Designing a minibinder against the Treponema antigen TpF1

The target was TpF1, an antigen from Treponema. Its binding site was a helical surface that mixed polar and charged side chains with nonpolar patches, and the starting binder was a helical protein of 63 residues. All structures were computer predictions, and binding outcomes were estimated from those models rather than measured.

Target sequence: MNMCTDGKKYHSTATSAAVGASAPGVPDARAIAAICEQLRQHVADLGVLYIKLHNYHWHIYGIEFKQVHELLEEYYVSVTEAFDTIAERLLQLGAQAPASMAEYLALSGIAEETEKEITIVSALARVKRDFEYLSTRFSQTQVLAAESGDAVTDGIITDILRTLGKAIWMLGATLKA

Starting binder: DEAENRRVIDSLIERYRRVRDDPEDAAQVELNLQIFFLQIDPDSEAGRAFLEFAKENGIEVPR

This is the structural model for those sequences.
């Protein structure tokens, strides 16, 4: 089933403006292409972040090492789940997912971590910044999905934003001096 | 992009209003609004729109 042609939700008082199509009930191909462009970037960002979280998981140091080591594992497990979900959504929409490290580095807005010895406070602050970046980017995609009537992408993004928001809140509390 | 930021803020506000009777969902959208607000200029049109909304709805302004 080619999900790129299956956008059903467009009804509101601004019914055709966000969808852009003159044929009600059929998603605008440009809107679906725009969603896919964002989802490809999200896959790349999550791919880079997965490795970055492992860098911190291995190389942080400080008195709270064990707890933070375990927390970072929870984070990269969540990241890889989101990564797979978004990549598979791209396939459902009739697009391809970037699937190489070269593509991830070319597309990602998340900078790799190159330090091999980093304090817990510094690592967590950098993780929080990357999660906030992702939250901003996912909120933008959510708008596109909602405007296009792509309820499935909207729902996927909503779930990821819930996970990110909880993590950001927890990190903020942890980093509070 | 200012116009995009305003579109996101307006969309999140609309989503909050749609789910406000479910405390868990409303709290989640409130958090998403707060996170996004921290990433934009508070003096921008989008930033002021959030601040006005937060005041009207008793939502904490982050920072």
């Amino acid at each position: 089933m080619n999900m790129c042609t299956d956008g059903k939700k467009y009804h509101s008082t601004a019914t055709s403006a966000a969808v852009g199509a003159s044929a009600p009930g059929v998603p605008d191909a440009r809107a679906i292409a725009a969603i896919c462009e964002q989802l490809r970037q999200h896959v790349a960002d999550l791919g880079v972040l997965y490795i970055k979280l492992h860098n911190y998981h291995w190389h942080i140091y400080g008195i709270e090492f064990k707890q933070v080591h375990e927390l970072l594992e929870e984070y990269y497990v969540s990241v890889t789940e989101a990564f797979d979900t978004i990549a598979e959504r791209l396939l459902q929409l009739g697009a391809q997912a970037p699937a190489s490290m070269a593509e991830y580095l070319a597309l990602s807005g998340i900078a790799e971590e190159t330090e091999k010895e980093i304090t817990i406070v510094s690592a967590l602050a950098r993780v929080k910044r990357d999660f906030e970046y992702l939250s901003t980017r996912f909120s933008q995609t959510q708008v596109l999905a909602a405007e296009s009537g792509d309820a499935v992408t909207d729902g996927i993004i909503t779930d990821i934003l819930r996970t990110l928001g909880k993590a950001i809140w927890m990190l903020g509390a942890t980093l509070k001096a | 992009d200012e116009a995009e930021n305003r579109r996101v803020i307006d969309s999140l506000i609309e989503r909050y209003r749609r789910v406000r009777d479910d405390p868990e969902d409303a709290a989640q959208v409130e958090l998403n609004l707060q996170i996004f607000f921290l990433q934009i200029d508070p003096d921008s049109e989008a930033g002021r729109a959030f601040l006005e909304f937060a005041k009207e709805n008793g939502i904490e302004v982050p920072r």

At the start, the binder's first helix laid Glu4 and Val8 against the target around Gln140, while binder Arg15 formed a salt bridge with target Asp154. On the second helix, Glu24 and Asp25 paired with target Arg162, and Gln28, Leu31, Ile35 and Phe36 rested against the surface. Each round mutated the working design, meaning the best one found so far, and was compared with it.

1. The Arg15Phe+Gln39Tyr variant was predicted to be a far worse binder of the target than the working design. Binder Arg15 had lain against target Gln142 and paired with Asp154, whereas binder Gln39 had only grazed Glu132 and Thr136. The variant could not be placed reliably, so its contacts were unknown. Phenylalanine cannot form a salt bridge, making that loss a plausible cause, although the bulkier Tyr39 may also have interfered. Both mutations were dropped.

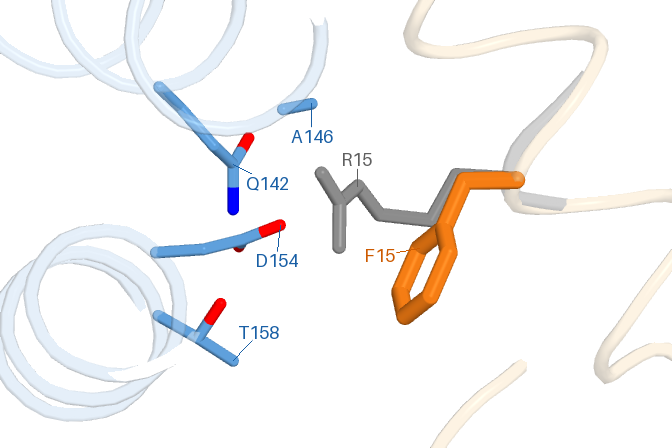
Arg15Phe near target Gln142, Asp154 and Thr158, with the variant overlaid on the earlier pose, the old side chain gray, the new one orange and target residues blue. Each close-up shows one of several predicted models, with close polar atoms joined by dashes; only those that persist from model to model count as bonds in the text.

2. Glu24Gln+Leu31Thr probably impaired binding severely, according to the model. Neutral Gln24 lost the salt bridge that the binder's glutamate had made with target Arg162, and the shorter Thr31 scarcely reached target Gly165, which leucine had covered. Binder Asn32 settled against Leu161, evidently without compensating. Charge pairing and packing had weakened together, so the blame could not be divided, and neither mutation was kept.

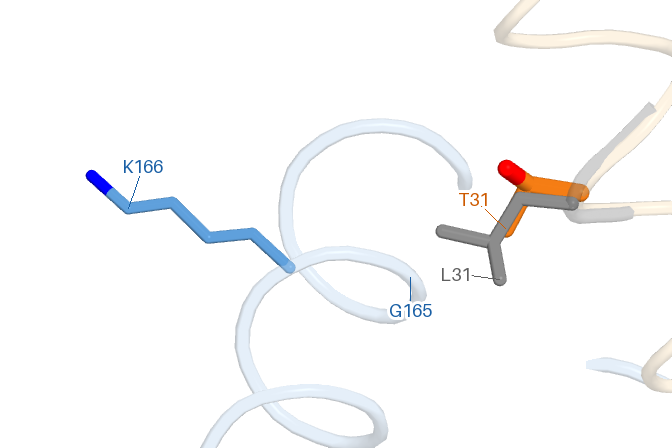
Leu31Thr beside target Gly165 and Lys166.

3. Following Asn32His, the target was expected to be bound better than by the working design. The binder's asparagine had only brushed target Leu161. Histidine packed against Leu161 and Leu164 and hydrogen-bonded to Ser135 and the Leu161 backbone. A flat ring bearing polar nitrogens appeared well suited to a spot that offered both nonpolar surface and hydrogen-bond partners. Elsewhere, binder Arg7 gained a salt bridge with Glu147, Gln28 shifted from Arg162 to Gly165 and the Lys166 backbone, and Glu4 left Gln140. His32 was carried forward.

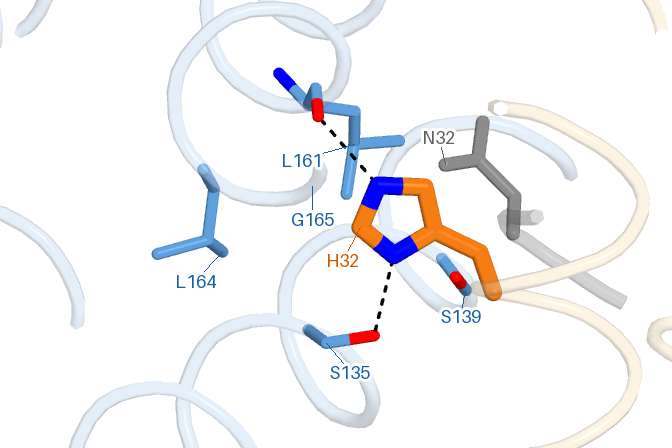
Asn32His among target Ser135, Leu161 and Leu164.

4. With Phe36Tyr+Leu38Lys, the predicted interaction was reinforced. Binder Tyr36 kept the ring's packing against target Thr136 and Gln140 and added a hydrogen bond to Gln140, as a hydroxyl allows. Leu38 had made no lasting contact, and its replacement came near target Lys128, a seemingly unfavorable meeting of like charges. Binder Glu4 returned to Gln140, while Gln28 lost its backbone hydrogen bond. The tyrosine was the likelier source of the gain, though it was not tested alone. Both mutations entered the working design.

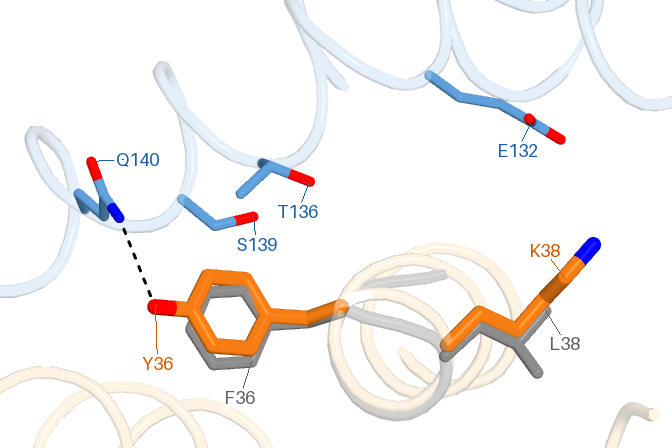
Phe36Tyr and Leu38Lys with target Glu132, Thr136 and Gln140.

5. As a partner for the target, the Arg15Val+Tyr36Phe variant was computed to be far worse than the working design, and no dependable binding arrangement emerged. Valine could not reproduce the binder arginine's reach to target Gln142 or its salt bridge with Asp154, and phenylalanine lacked the hydroxyl for bonding to Gln140. Because earlier designs had docked with Phe36, suspicion fell mainly on the loss of Arg15, as in round 1. The variant was discarded.

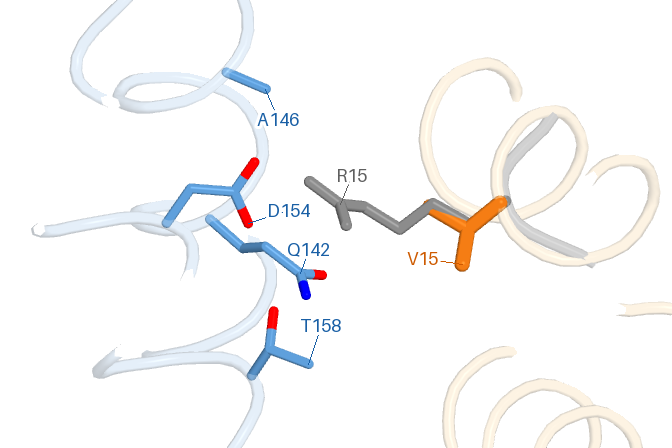
Arg15Val, overlaid on the earlier pose, near target Gln142, Asp154 and Thr158.

6. Glu4Phe+Ala27Arg+Gln28Tyr probably improved binding in the model. Binder Glu4 had touched only target Gln140, but phenylalanine also covered the nonpolar Val143 and Leu144. Tyr28 retained glutamine's packing on Arg162 and Gly165 and extended it to Lys166; an aromatic ring can lie along the carbon stems of such basic residues. Position 27 made no consistent contact before or after. Binder Leu31 now reached Trp169, and Lys38 moved away from Lys128. Broader packing plausibly explained the gain, but no one mutation could be credited. All three were carried forward.

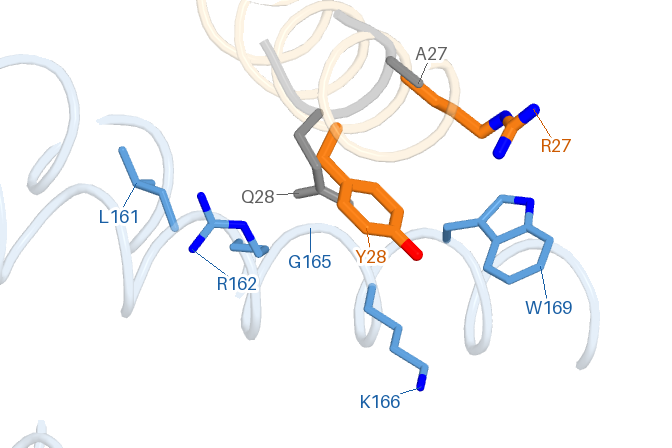
Gln28Tyr and Ala27Arg with target Arg162, Gly165, Lys166 and Trp169.

7. After Arg17Glu+Leu31Thr+Glu45Asp, the target was predicted to be bound about as well as by the working design. Binder positions 17 and 45 stayed off the interface. Thr31 kept target Ile168 but lost leucine's contacts with Gly165 and Trp169, while binder Arg27 moved against Trp169, perhaps making up the difference. Thr31 was thus tolerable here, which hinted that round 2 had suffered from losing Glu24 or from its less developed interface. The working design stayed unchanged.

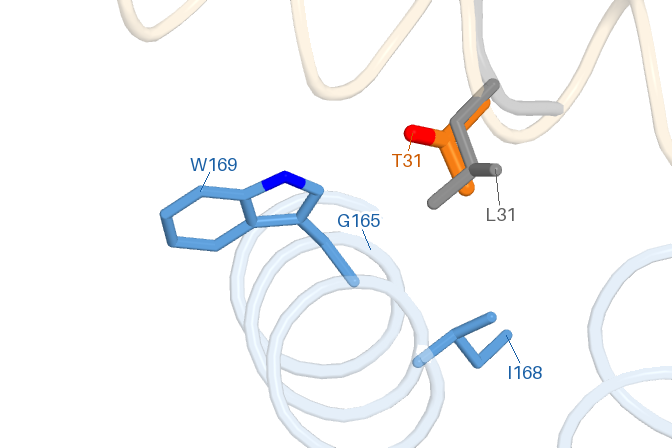
Leu31Thr facing target Gly165, Ile168 and Trp169.

8. Owing to Arg7Met+Tyr36Lys, the modelled interaction was badly undermined, and the binder had no trustworthy position on the target. Methionine removed the charge with which binder Arg7 had paired with target Glu147. Lysine put a flexible, charged chain where the Tyr36 ring had packed on Thr136 and Gln140 and hydrogen-bonded to the latter. Either loss might have been responsible, and both mutations were rejected.

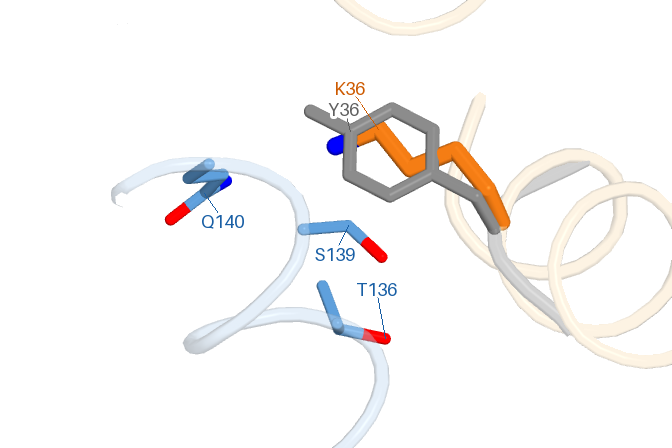
Tyr36Lys, overlaid on the earlier pose, beside target Thr136, Ser139 and Gln140.

9. The Arg15Glu+Tyr28Trp variant was a worse predicted binder of the target than the working design. Binder Glu15 gave up Gln142 and Asp154 and only skimmed Thr158, as might be expected of an acid placed near another acid. Trp28 kept the tyrosine's contacts and added target Trp169. The lost salt bridge was the more evident liability, although the tryptophan's own effect remained unknown. Neither was retained.

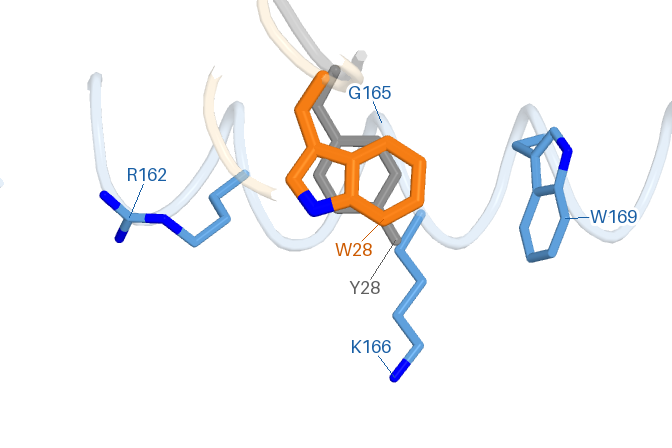
Tyr28Trp against target Arg162, Gly165, Lys166 and Trp169.

10. Tyr36Leu probably weakened binding, the prediction indicated. Leucine made only glancing contact with target Thr136 and lost both the packing and the hydrogen bond at Gln140. Binder Gln39 gained a hydrogen bond to Thr136, but Leu31 slipped off Trp169. This single mutation suggested that nonpolar character was not enough at position 36, and that the ring's reach, its hydroxyl or both mattered. Tyr36 was kept.

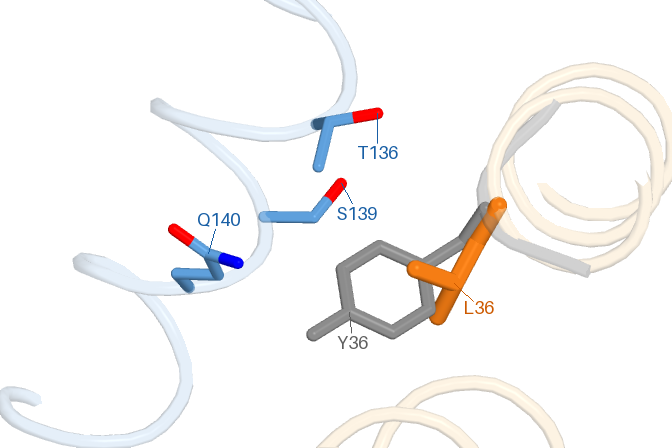
Tyr36Leu near target Thr136, Ser139 and Gln140.

11. Following Arg20Lys, the target was expected to be held about as well as before. This binder loop position had no persistent target contact with either residue, and the exchange preserved its positive charge, so there was little reason for an effect. The mutation was not adopted.

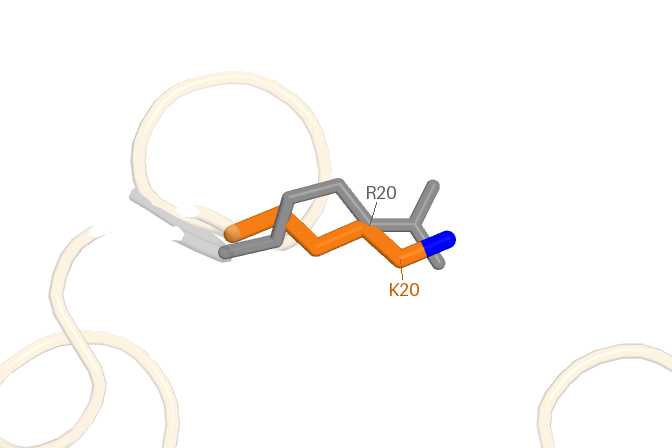
Arg20Lys, with no target residue near enough to be drawn.

12. With Leu31Thr+Ile35Val, the computed interaction was essentially undisturbed. Binder Thr31 held target Gly165 and Ile168 but lost Trp169, and Val35 matched isoleucine's contacts with Glu132, Ser135 and Ile168. Binder Tyr28 traded Lys166 for Leu161, while His32 added packing on Ser135 and a hydrogen bond to the Gly165 backbone. These neighbors may have adjusted to offset the smaller side chains. The working design was left as it was.

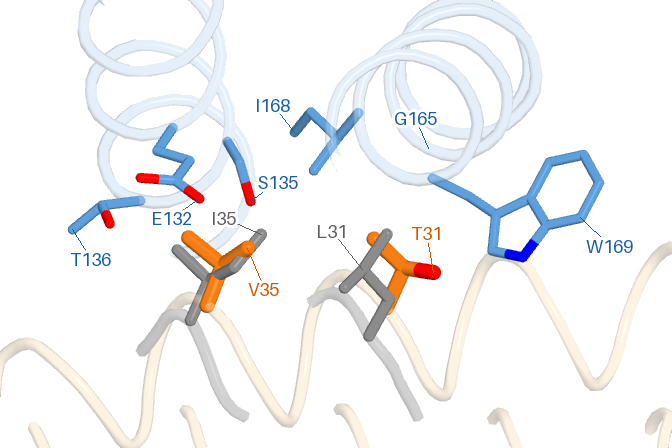
Ile35Val and Leu31Thr with target Glu132, Ser135, Gly165, Ile168 and Trp169.

13. Toward the target, the Ile35Val variant was predicted to be about as good a binder as the working design. This time the valine, one carbon smaller than isoleucine, touched only target Glu132 and lost Ser135 and Ile168. Binder Lys38 formed a salt bridge with Glu132 but also approached the like-charged Lys128. Together with round 12, this implied some latitude in size at position 35. With no gain, Ile35 remained.

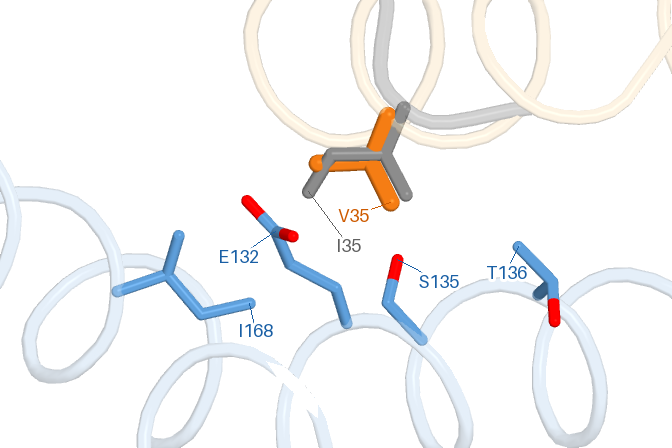
Ile35Val beside target Glu132, Ser135 and Ile168.

14. Gln39Ser probably made no real difference to modelled binding. The binder's glutamine had rested on target Thr136, which the shorter serine hardly reached. That contact apparently contributed little, and the mutation was not taken up.

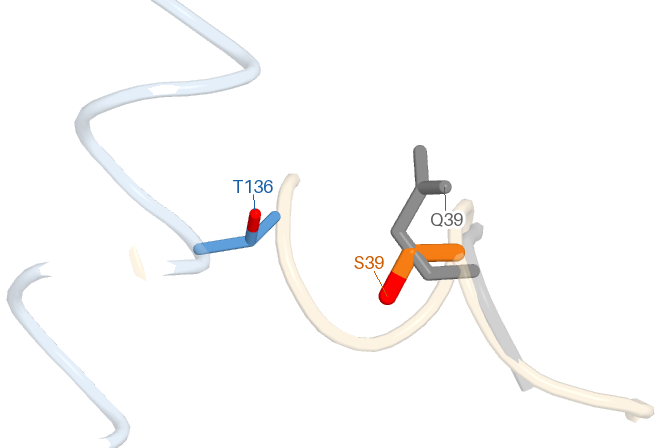
Gln39Ser next to target Thr136.

15. After Leu51Ile, the target was predicted to be bound much as it was by the working design. The position lay in the binder's third helix, and neither of these similar nonpolar residues engaged the target. Leu51 stayed.

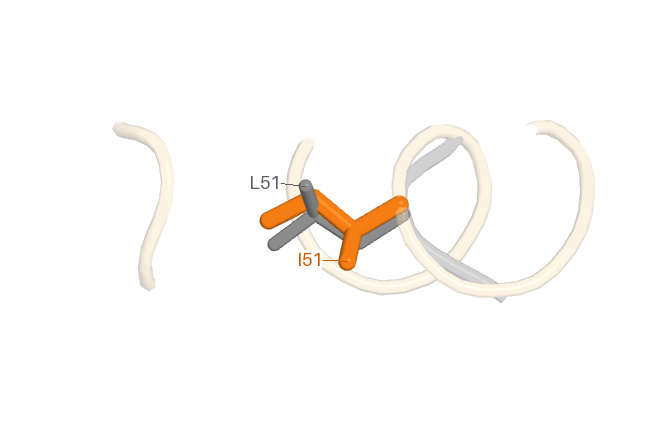
Leu51Ile, with no target residue within drawing range.

16. Because of His32Asn, the predicted interaction was undermined. Binder Asn32 still packed on target Leu161, but lost Leu164 and the hydrogen bonds to Ser135 and the Leu161 backbone. Binder Tyr28 also left Gly165 and Lys166, and Leu31 left Ile168. New contacts of binder Tyr36 with Ser139 and of Lys38 with Glu132, the latter again near Lys128, evidently did not compensate. This reversal of round 3 suggested that histidine also helped seat its neighbors, and His32 was retained.

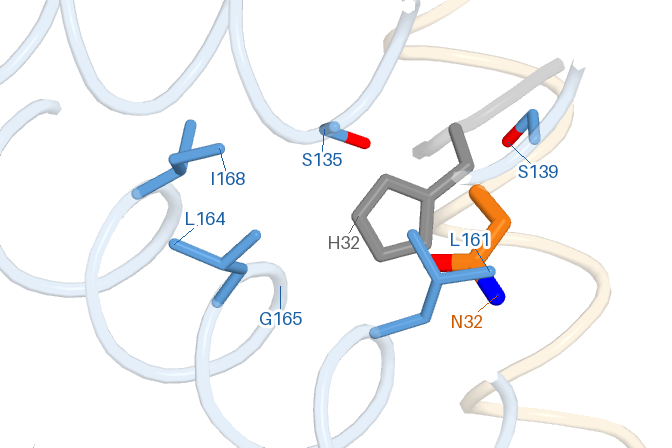
His32Asn among target Ser135, Leu161, Leu164 and Gly165.

17. The Leu31Phe variant was computed to bind the target less well than the working design. Phenylalanine touched the same target residues as leucine, Gly165, Ile168 and Trp169, so its own contacts did not explain the decline. However, binder Tyr28 moved from Gly165 and Lys166 to Leu161, and Lys38 neared target Lys128. The larger ring may have crowded Tyr28, one helical turn away, which would fit the tolerance of the smaller threonine in rounds 7 and 12. Leu31 was kept.

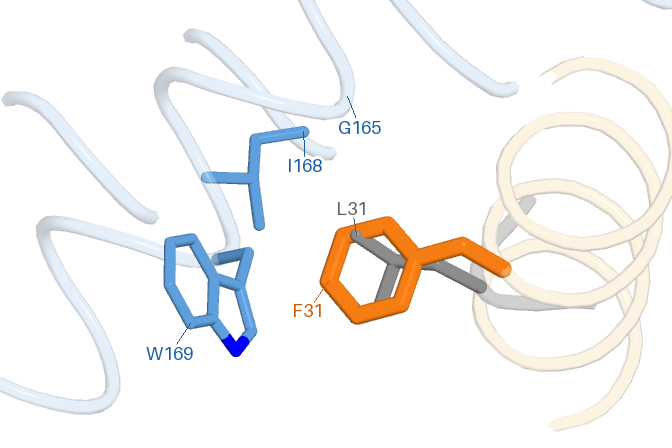
Leu31Phe against target Gly165, Ile168 and Trp169.

The best design overall came from round 6 and carried Glu4Phe+Ala27Arg+Gln28Tyr+Asn32His+Phe36Tyr+Leu38Lys. It was predicted to bind far better than the starting design, with a confidently modelled interface.

Final binder: DEAFNRRVIDSLIERYRRVRDDPEDARYVELHLQIYFKQIDPDSEAGRAFLEFAKENGIEVPR

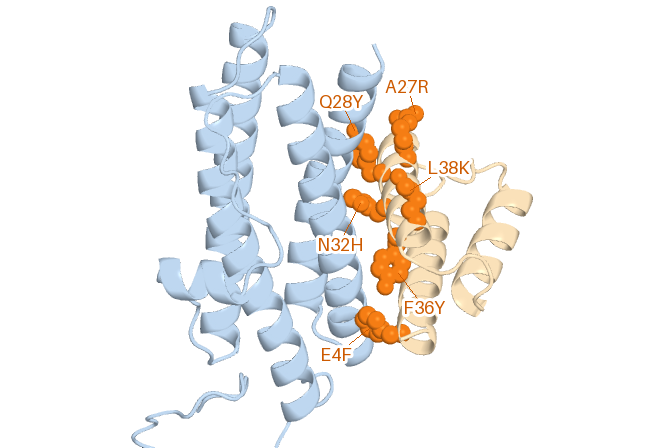
The final complex, with the target pale blue, the binder pale orange and the side chains that differ from the start shown as orange spheres.

The predictions favored a binder that combined rings lying across the site with well-placed opposite charges. The clearest evidence supported histidine at binder position 32, joining target Ser135, Leu161 and Leu164, and tyrosine at 36, packing on Thr136 and bonding to Gln140. Binder Phe4 over Val143 and Leu144 and Tyr28 over Arg162, Gly165 and Lys166 were favored as part of a joint change. Val8 and Ser11 completed the packing around target Val143 but were never varied.

The favored charge pairs were binder Arg15 with target Asp154, Arg7 with Glu147, and Asp25 with Arg162. Every variant lacking Arg15 fared worse, though each carried a second mutation; Arg7 was likewise never changed alone, and Asp25 was untested. Modest side chains suited binder positions 31 and 35 near target Ile168, with leucine or, in the improved design, threonine at 31 and isoleucine or valine at 35. The models argued against phenylalanine at 31, asparagine at 32 and leucine at 36, and for caution in removing salt bridges, including the starting one from binder Glu24. The changes tried away from the interface offered no predicted gain.